The target was the endospore appendages core domain-containing protein of Halobacillus yeomjeoni.

Target sequence: MSSCSANGSSDICGNFRLPCNSGLIDIFNIVGNKKKATGSITIFFDTGCSDHLQIVIEDSKNCQLVFTVNEGSTRTLVVDDFVKIQLSCPHCSNLKPCVGKYCLDYKLKAIKKEYYY

Starting nanobody, numbered sequentially along the chain: QVQLAETGGGLVQPGGARTLSCAASESIRSFPLLGWYRQAPGKPRELVAEINRIDVTRYGDSLKGRFTISRDNAANTVNLQMNNLAPEDTALYYCNALRIRRGEIYNYWGQGTQVTVSS

Co-folded model of the target and the binder:
């Protein structure tokens, strides 16, 4: 992925280490209420206390979508409207922290406002 | 609060089929994730199937493609079609609904419905 980064796109990669049963942990958040993102979200779940990791994507209208990724697997989601991405490591069998990597490739877009008269 | 009620369990012969249904006290459209889990005696509870708001599904690894989750928004139910049942499918089957509120995850569970596959 790294050597072929798109021209003009924002690329953000990071590691995550979530305590087991940690609740929702932000990995991406647009501060303010005037922009949204469109692009790809790649999550690699390496190992942890659960056989799956929960990915919560919030759009500009504050609606939430949940996807999962199995332990040892990578999931890439192409999403037209996101303002927040959170991860959750649900407690299952032990206290091993959920660890892995993420990469985002996205553009910011203005949010259109509707006026009601 | 949220109440979930499972129906459709019972005794079934090997190779048989069965549909479980889960009725919710609130609109199922309000939950970002809905699912079915099962627990056999002496084993931990395991995922059977889950479905999100846009009907993306995931299934437990041990099911070999025999089970199908679906949502019926008109009936306000989440259904599990089980085919080619075997004794290892004998378990208490639970409906699950996930809600996110003020940054916290809440899981709601039904009481469960027993499916027993005779030898």

All structures and binding outcomes described here were computed, not measured.

The first candidate changed proline 32 to alanine in the nanobody's CDR1, where the proline rested against the target's Val66. Predicted binding was essentially unchanged, and the starting design remained the running best. Alanine only grazed Val66, and the binder's Ile100 lost contact with the target's Leu24, suggesting that neither interaction was critical.

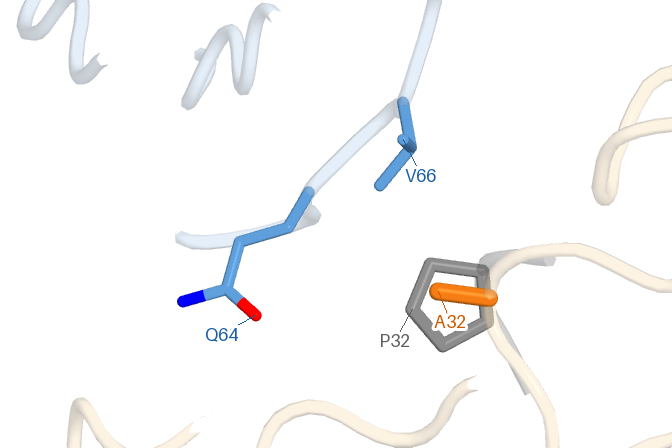
Proline 32 to alanine beside target Gln64 and Val66, with the old side chain gray, the new one orange and target residues blue. Throughout, dashed lines are the polar contacts of just the one model drawn; only those that persist from model to model count as bonds in the text.

The second candidate made two CDR3 substitutions, isoleucine 100 to serine and isoleucine 105 to leucine. Ile100 had lain against the target's Leu24, Val56 and Gln64, and Ile105 against Leu24. The pair was predicted to destabilize the complex severely, and no reliable binding arrangement emerged. Serine may have left a largely hydrophobic patch uncovered, though the leucine could also have contributed.

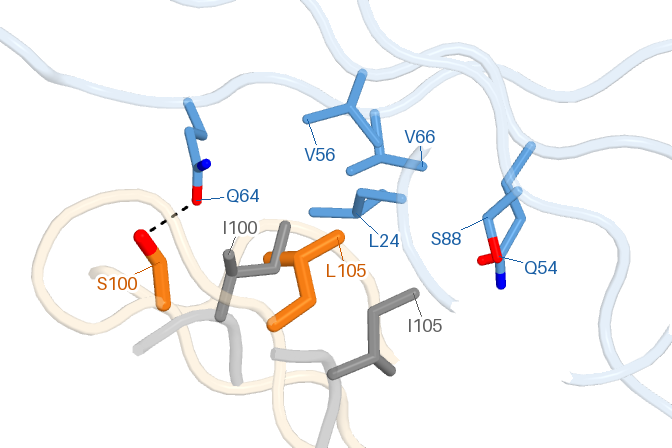
Isoleucine 100 to serine and isoleucine 105 to leucine, near target Leu24, Val56 and Gln64.

Next came arginine 58 to proline in CDR2, with glycine 103 to valine in CDR3. The arginine had hydrogen-bonded to the target's Thr68 and Asn70 and leaned on His52 and Thr68, while the glycine just brushed Leu24. This candidate was inferior by the score, and its placement on the target was uncertain. Proline cannot supply those side-chain hydrogen bonds, and either substitution might have strained the backbone.

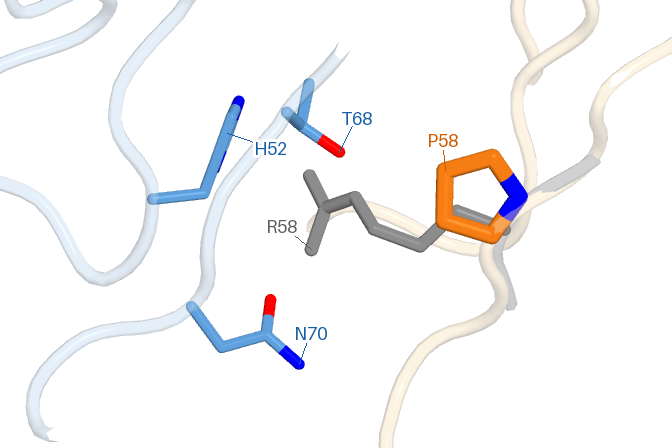
Arginine 58 to proline, with target His52, Thr68 and Asn70.

The fourth candidate changed arginine 58 to asparagine, at that same contact with target His52, Thr68 and Asn70, and glutamate 104 to glycine, at a CDR3 position with no lasting contact. It was predicted to bind much more tightly and became the running best. Asn58 kept the hydrogen bonds to Thr68 and Asn70 but gave up the arginine's packing. The binder's framework Tyr37 now hydrogen-bonded to target His52 and packed against it and His91, while the binder's Ile100 moved off target Leu24. The shorter side chain may have let the framework settle closer. Gly104 made no steady contact but could have relaxed its loop, so the credit belonged to the pair.

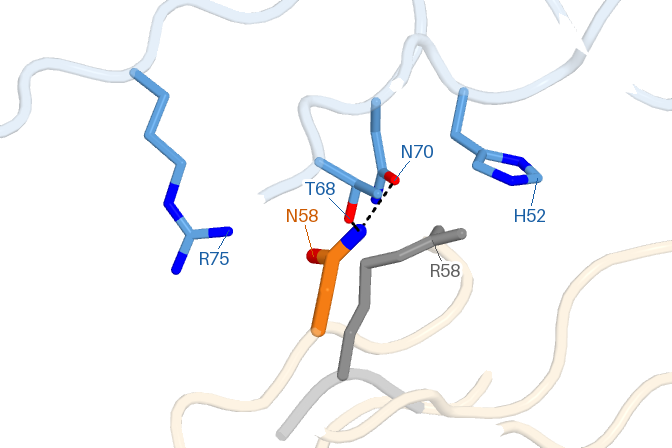
Arginine 58 to asparagine, with target His52, Thr68, Asn70 and Arg75.

On this new background, asparagine 58 to serine was combined with isoleucine 100 to glutamate. The asparagine had bonded to target Thr68 and Asn70, and the isoleucine had touched Val56 and Gln64. Predicted binding became far weaker, and the nanobody could not be placed with confidence. Serine may have been too short for those bonds, and a charge beside Val56 was probably costly.

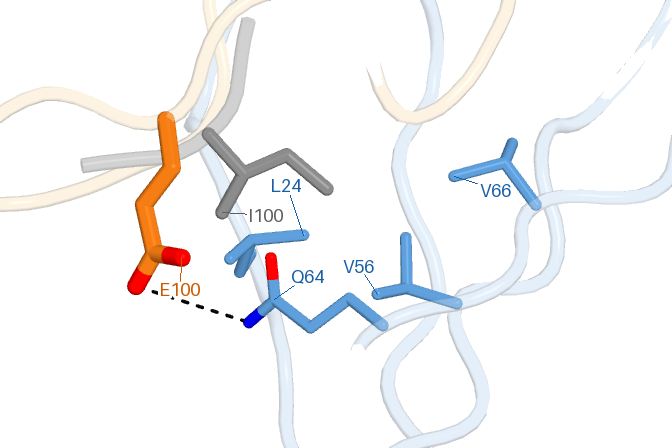
Isoleucine 100 to glutamate, near target Leu24, Val56, Gln64 and Val66.

Proline 32 to tyrosine revisited the CDR1 contact with target Val66. This substitution was predicted to destabilize the complex greatly. The tyrosine reached both Gln64 and Val66, but the binder's Tyr37 and Asn107 lost their hold on target His91. Since alanine had been tolerated, the likely problem was bulk, with the large ring shifting the nanobody at the expense of contacts elsewhere.

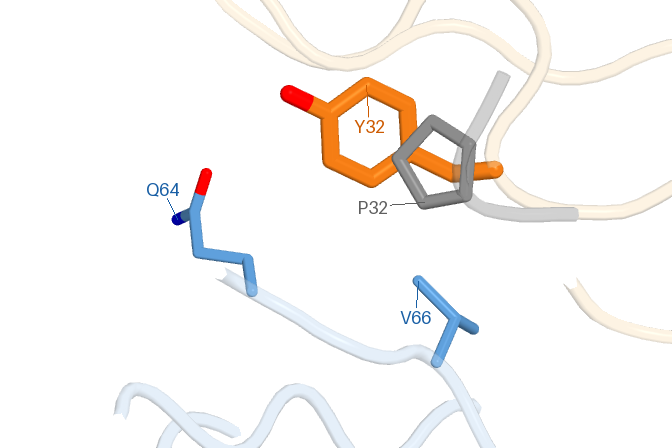
Proline 32 to tyrosine, beside target Gln64 and Val66.

The seventh candidate changed leucine 98 to threonine in CDR3, where the leucine made only glancing contact with target Gln54. It was far inferior by the score and had no dependable docked position. So light a contact did not explain the loss, although the leucine may have supported the loop's shape.

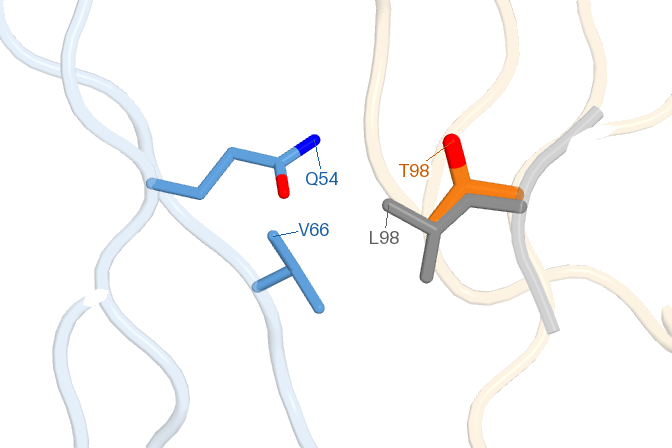
Leucine 98 to threonine, near target Gln54 and Val66.

Two CDR2 substitutions followed, arginine 53 to glutamine and tyrosine 59 to isoleucine. Arg53 had hydrogen-bonded to the backbone of target Gln64, and Tyr59 had used its own backbone to bond to target Asn70. The complex was predicted to be about as stable as before, and the running best stood. Gln53 only skimmed Gln64 and Leu65, Ile59 preserved the backbone bond, and the binder's Glu46 came near the like-charged target Asp51. The arginine's bond seemed dispensable, and the backbone bond at 59 did not require tyrosine.

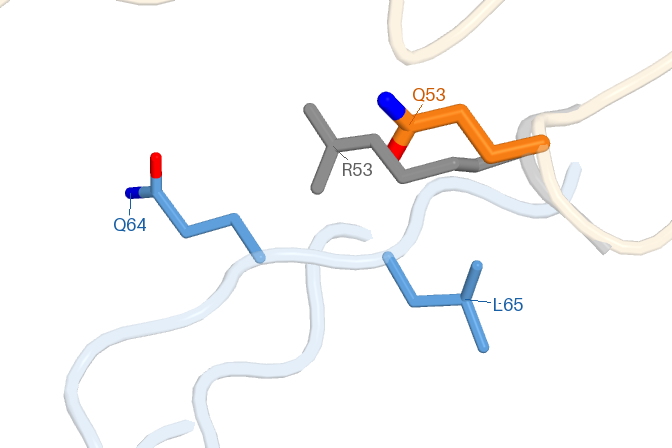
Arginine 53 to glutamine, beside target Gln64 and Leu65.

The ninth candidate paired proline 32 to asparagine, at the contact with target Val66, with asparagine 58 to aspartate, at the bonds to target Thr68 and Asn70. It was predicted to bind much more weakly, and no convincing arrangement was found. Asparagine put a polar group against a hydrophobic residue, while aspartate replaced a hydrogen-bond donor with a negative charge. Either could have been responsible.

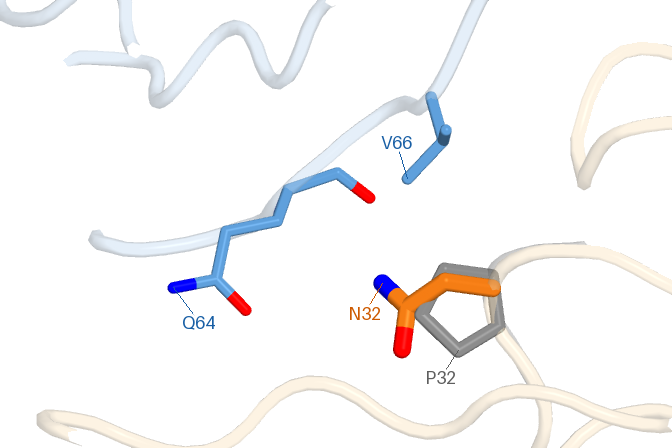
Proline 32 to asparagine, laid onto the earlier design's pose, with target Gln64 and Val66.

Leucine 33 to isoleucine altered another CDR1 residue that sat against target Val66. The result was a large predicted destabilization. Isoleucine still met Val66, but the binder's Asn107 lost target His91, and its Glu46 approached target Asp51. Branching closer to the backbone may have nudged the whole interface, despite the similar size and chemistry.

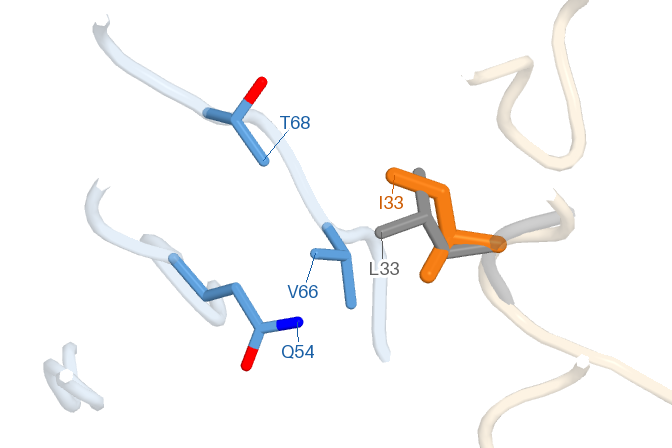
Leucine 33 to isoleucine, with target Gln54, Val66 and Thr68.

The next candidate changed glutamate 50 to arginine in CDR2 and isoleucine 100 to phenylalanine. The glutamate had packed against and hydrogen-bonded to target Thr68, and the isoleucine had covered Val56 and Gln64. By the score it was greatly inferior, with its binding geometry unresolved. Charge reversal at 50 or crowding at 100 could have accounted for this.

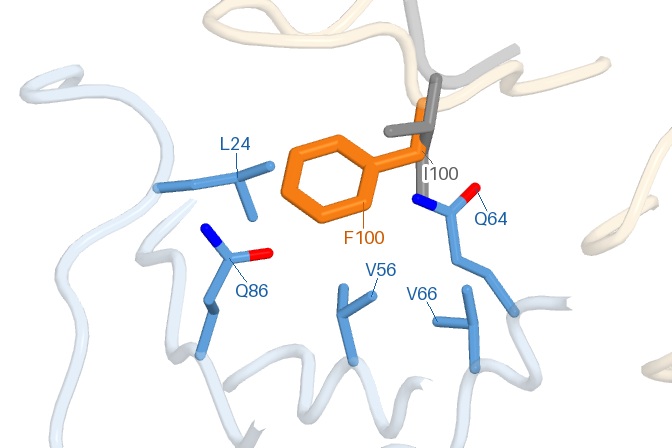
Isoleucine 100 to phenylalanine, laid onto the earlier design's pose, near target Leu24, Val56 and Gln64.

Asparagine 107 to glutamine lengthened a CDR3 side chain that rested on target His91. The candidate was predicted to bind far more weakly and yielded no trustworthy pose. The cause was unclear, though a longer, flexible amide may have fitted poorly against the histidine.

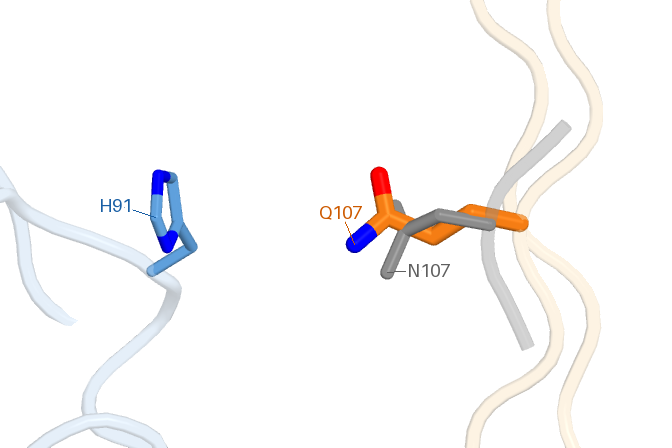
Asparagine 107 to glutamine, beside target His91.

Isoleucine 105 to leucine was then joined with asparagine 107 to threonine, changing the contacts with target Leu24 and His91, respectively. Together they were predicted to destabilize the complex sharply, leaving the nanobody's position in doubt. Threonine may have offered His91 too little surface, but leucine at 105 had also been part of an earlier large loss and could not be cleared.

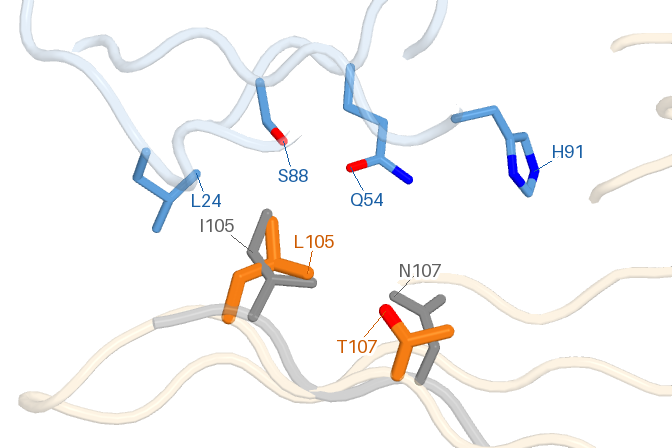
Isoleucine 105 to leucine and asparagine 107 to threonine, with target Leu24, Gln54, Ser88 and His91.

The fourteenth candidate changed asparagine 107 to tyrosine, again at the contact with target His91. It was predicted to bind more tightly and took over as the running best. Tyr107 packed against the target's Gln54, Pro90 and His91 and hydrogen-bonded to Gln54 and Ser88. A broad, rigid ring tipped with a hydroxyl probably filled this site as glutamine and threonine could not. The gain came despite the binder's Glu46 lying near target Asp51.

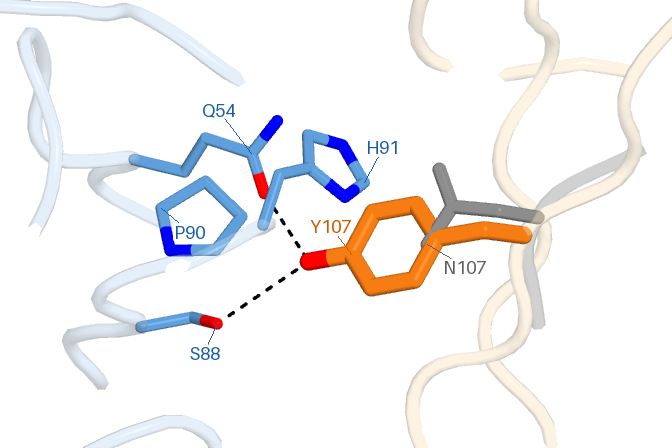
Asparagine 107 to tyrosine, with target Gln54, Ser88, Pro90 and His91.

Asparagine 52 to serine shortened a CDR2 residue that hydrogen-bonded to the backbone of target Val66. This candidate was inferior by the score. Serine lost the bond and scarcely reached Val66, and a new contact between the binder's Ile54 and target Phe67 did not compensate. The asparagine's length was probably needed to reach the target's strand.

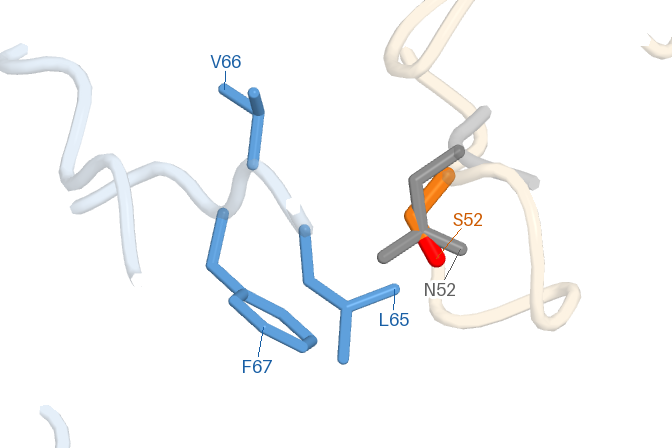
Asparagine 52 to serine, with target Leu65, Val66 and Phe67.

Another candidate combined tyrosine 59 to glutamate with tyrosine 107 to histidine. Tyr59 had made its backbone bond to target Asn70, and Tyr107 had engaged Gln54, Ser88, Pro90 and His91. Weaker binding was predicted. Glu59 retained the backbone bond, whereas His107 lost the hydrogen bonds and only brushed Gln54 and Pro90. That pointed to the smaller ring at 107, although a cost from the new charge at 59 could not be excluded.

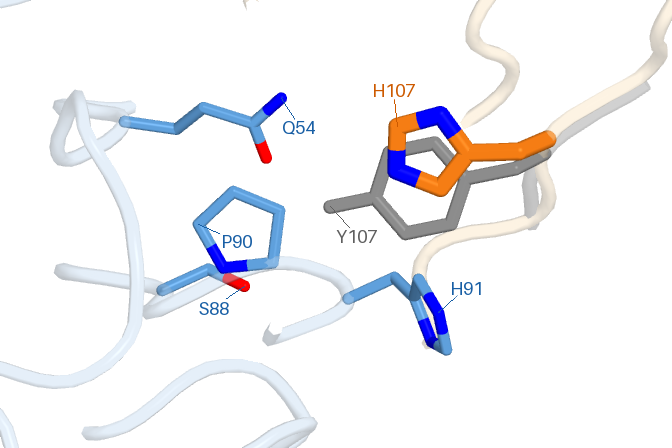
Tyrosine 107 to histidine, with target Gln54, Ser88, Pro90 and His91.

The best design overall was the fourteenth candidate, carrying arginine 58 to asparagine, glutamate 104 to glycine and asparagine 107 to tyrosine. It was predicted to bind far more tightly than the starting nanobody, with a confidently modelled interface.

Final sequence: QVQLAETGGGLVQPGGARTLSCAASESIRSFPLLGWYRQAPGKPRELVAEINRIDVTNYGDSLKGRFTISRDNAANTVNLQMNNLAPEDTALYYCNALRIRRGGIYYYWGQGTQVTVSS

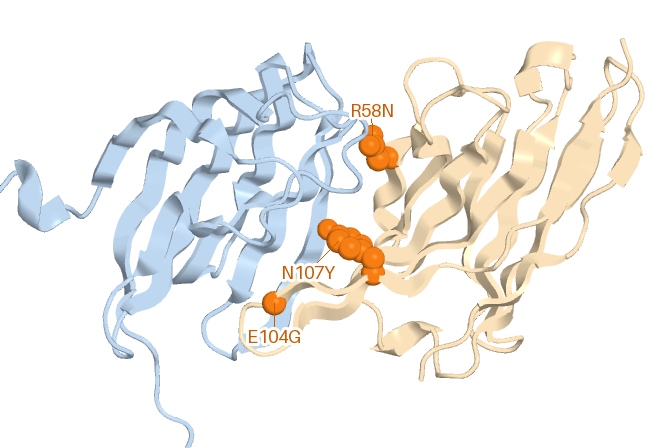
The final complex, with the target pale blue, the binder pale orange and side chains that differ from the start shown as orange spheres.

The predictions favored a binder that followed the target's strand from Gln64 to Asn70 and also covered His52 and His91. Along that strand, they favored asparagine at binder position 52 for the Val66 backbone, and asparagine at 58, introduced together with Gly104, for Thr68 and Asn70. Target Val66 was best met by a small nonpolar residue at 32 and leucine at 33. Tyrosine at 107 gave the clearest single gain, combining packing and hydrogen bonding around target Gln54, Ser88, Pro90 and His91, while framework Tyr37 and Trp109 also lay against His91.

The predictions also supported keeping the binder's Leu98 and its hydrophobic Ile100 and Ile105, although the isoleucines, like Glu50, were only replaced alongside other substitutions. Binder positions 53 and 59 appeared more forgiving. The changes to avoid were bulk at 32, a shorter side chain at 52, and the seemingly conservative swaps to isoleucine at 33 and glutamine at 107.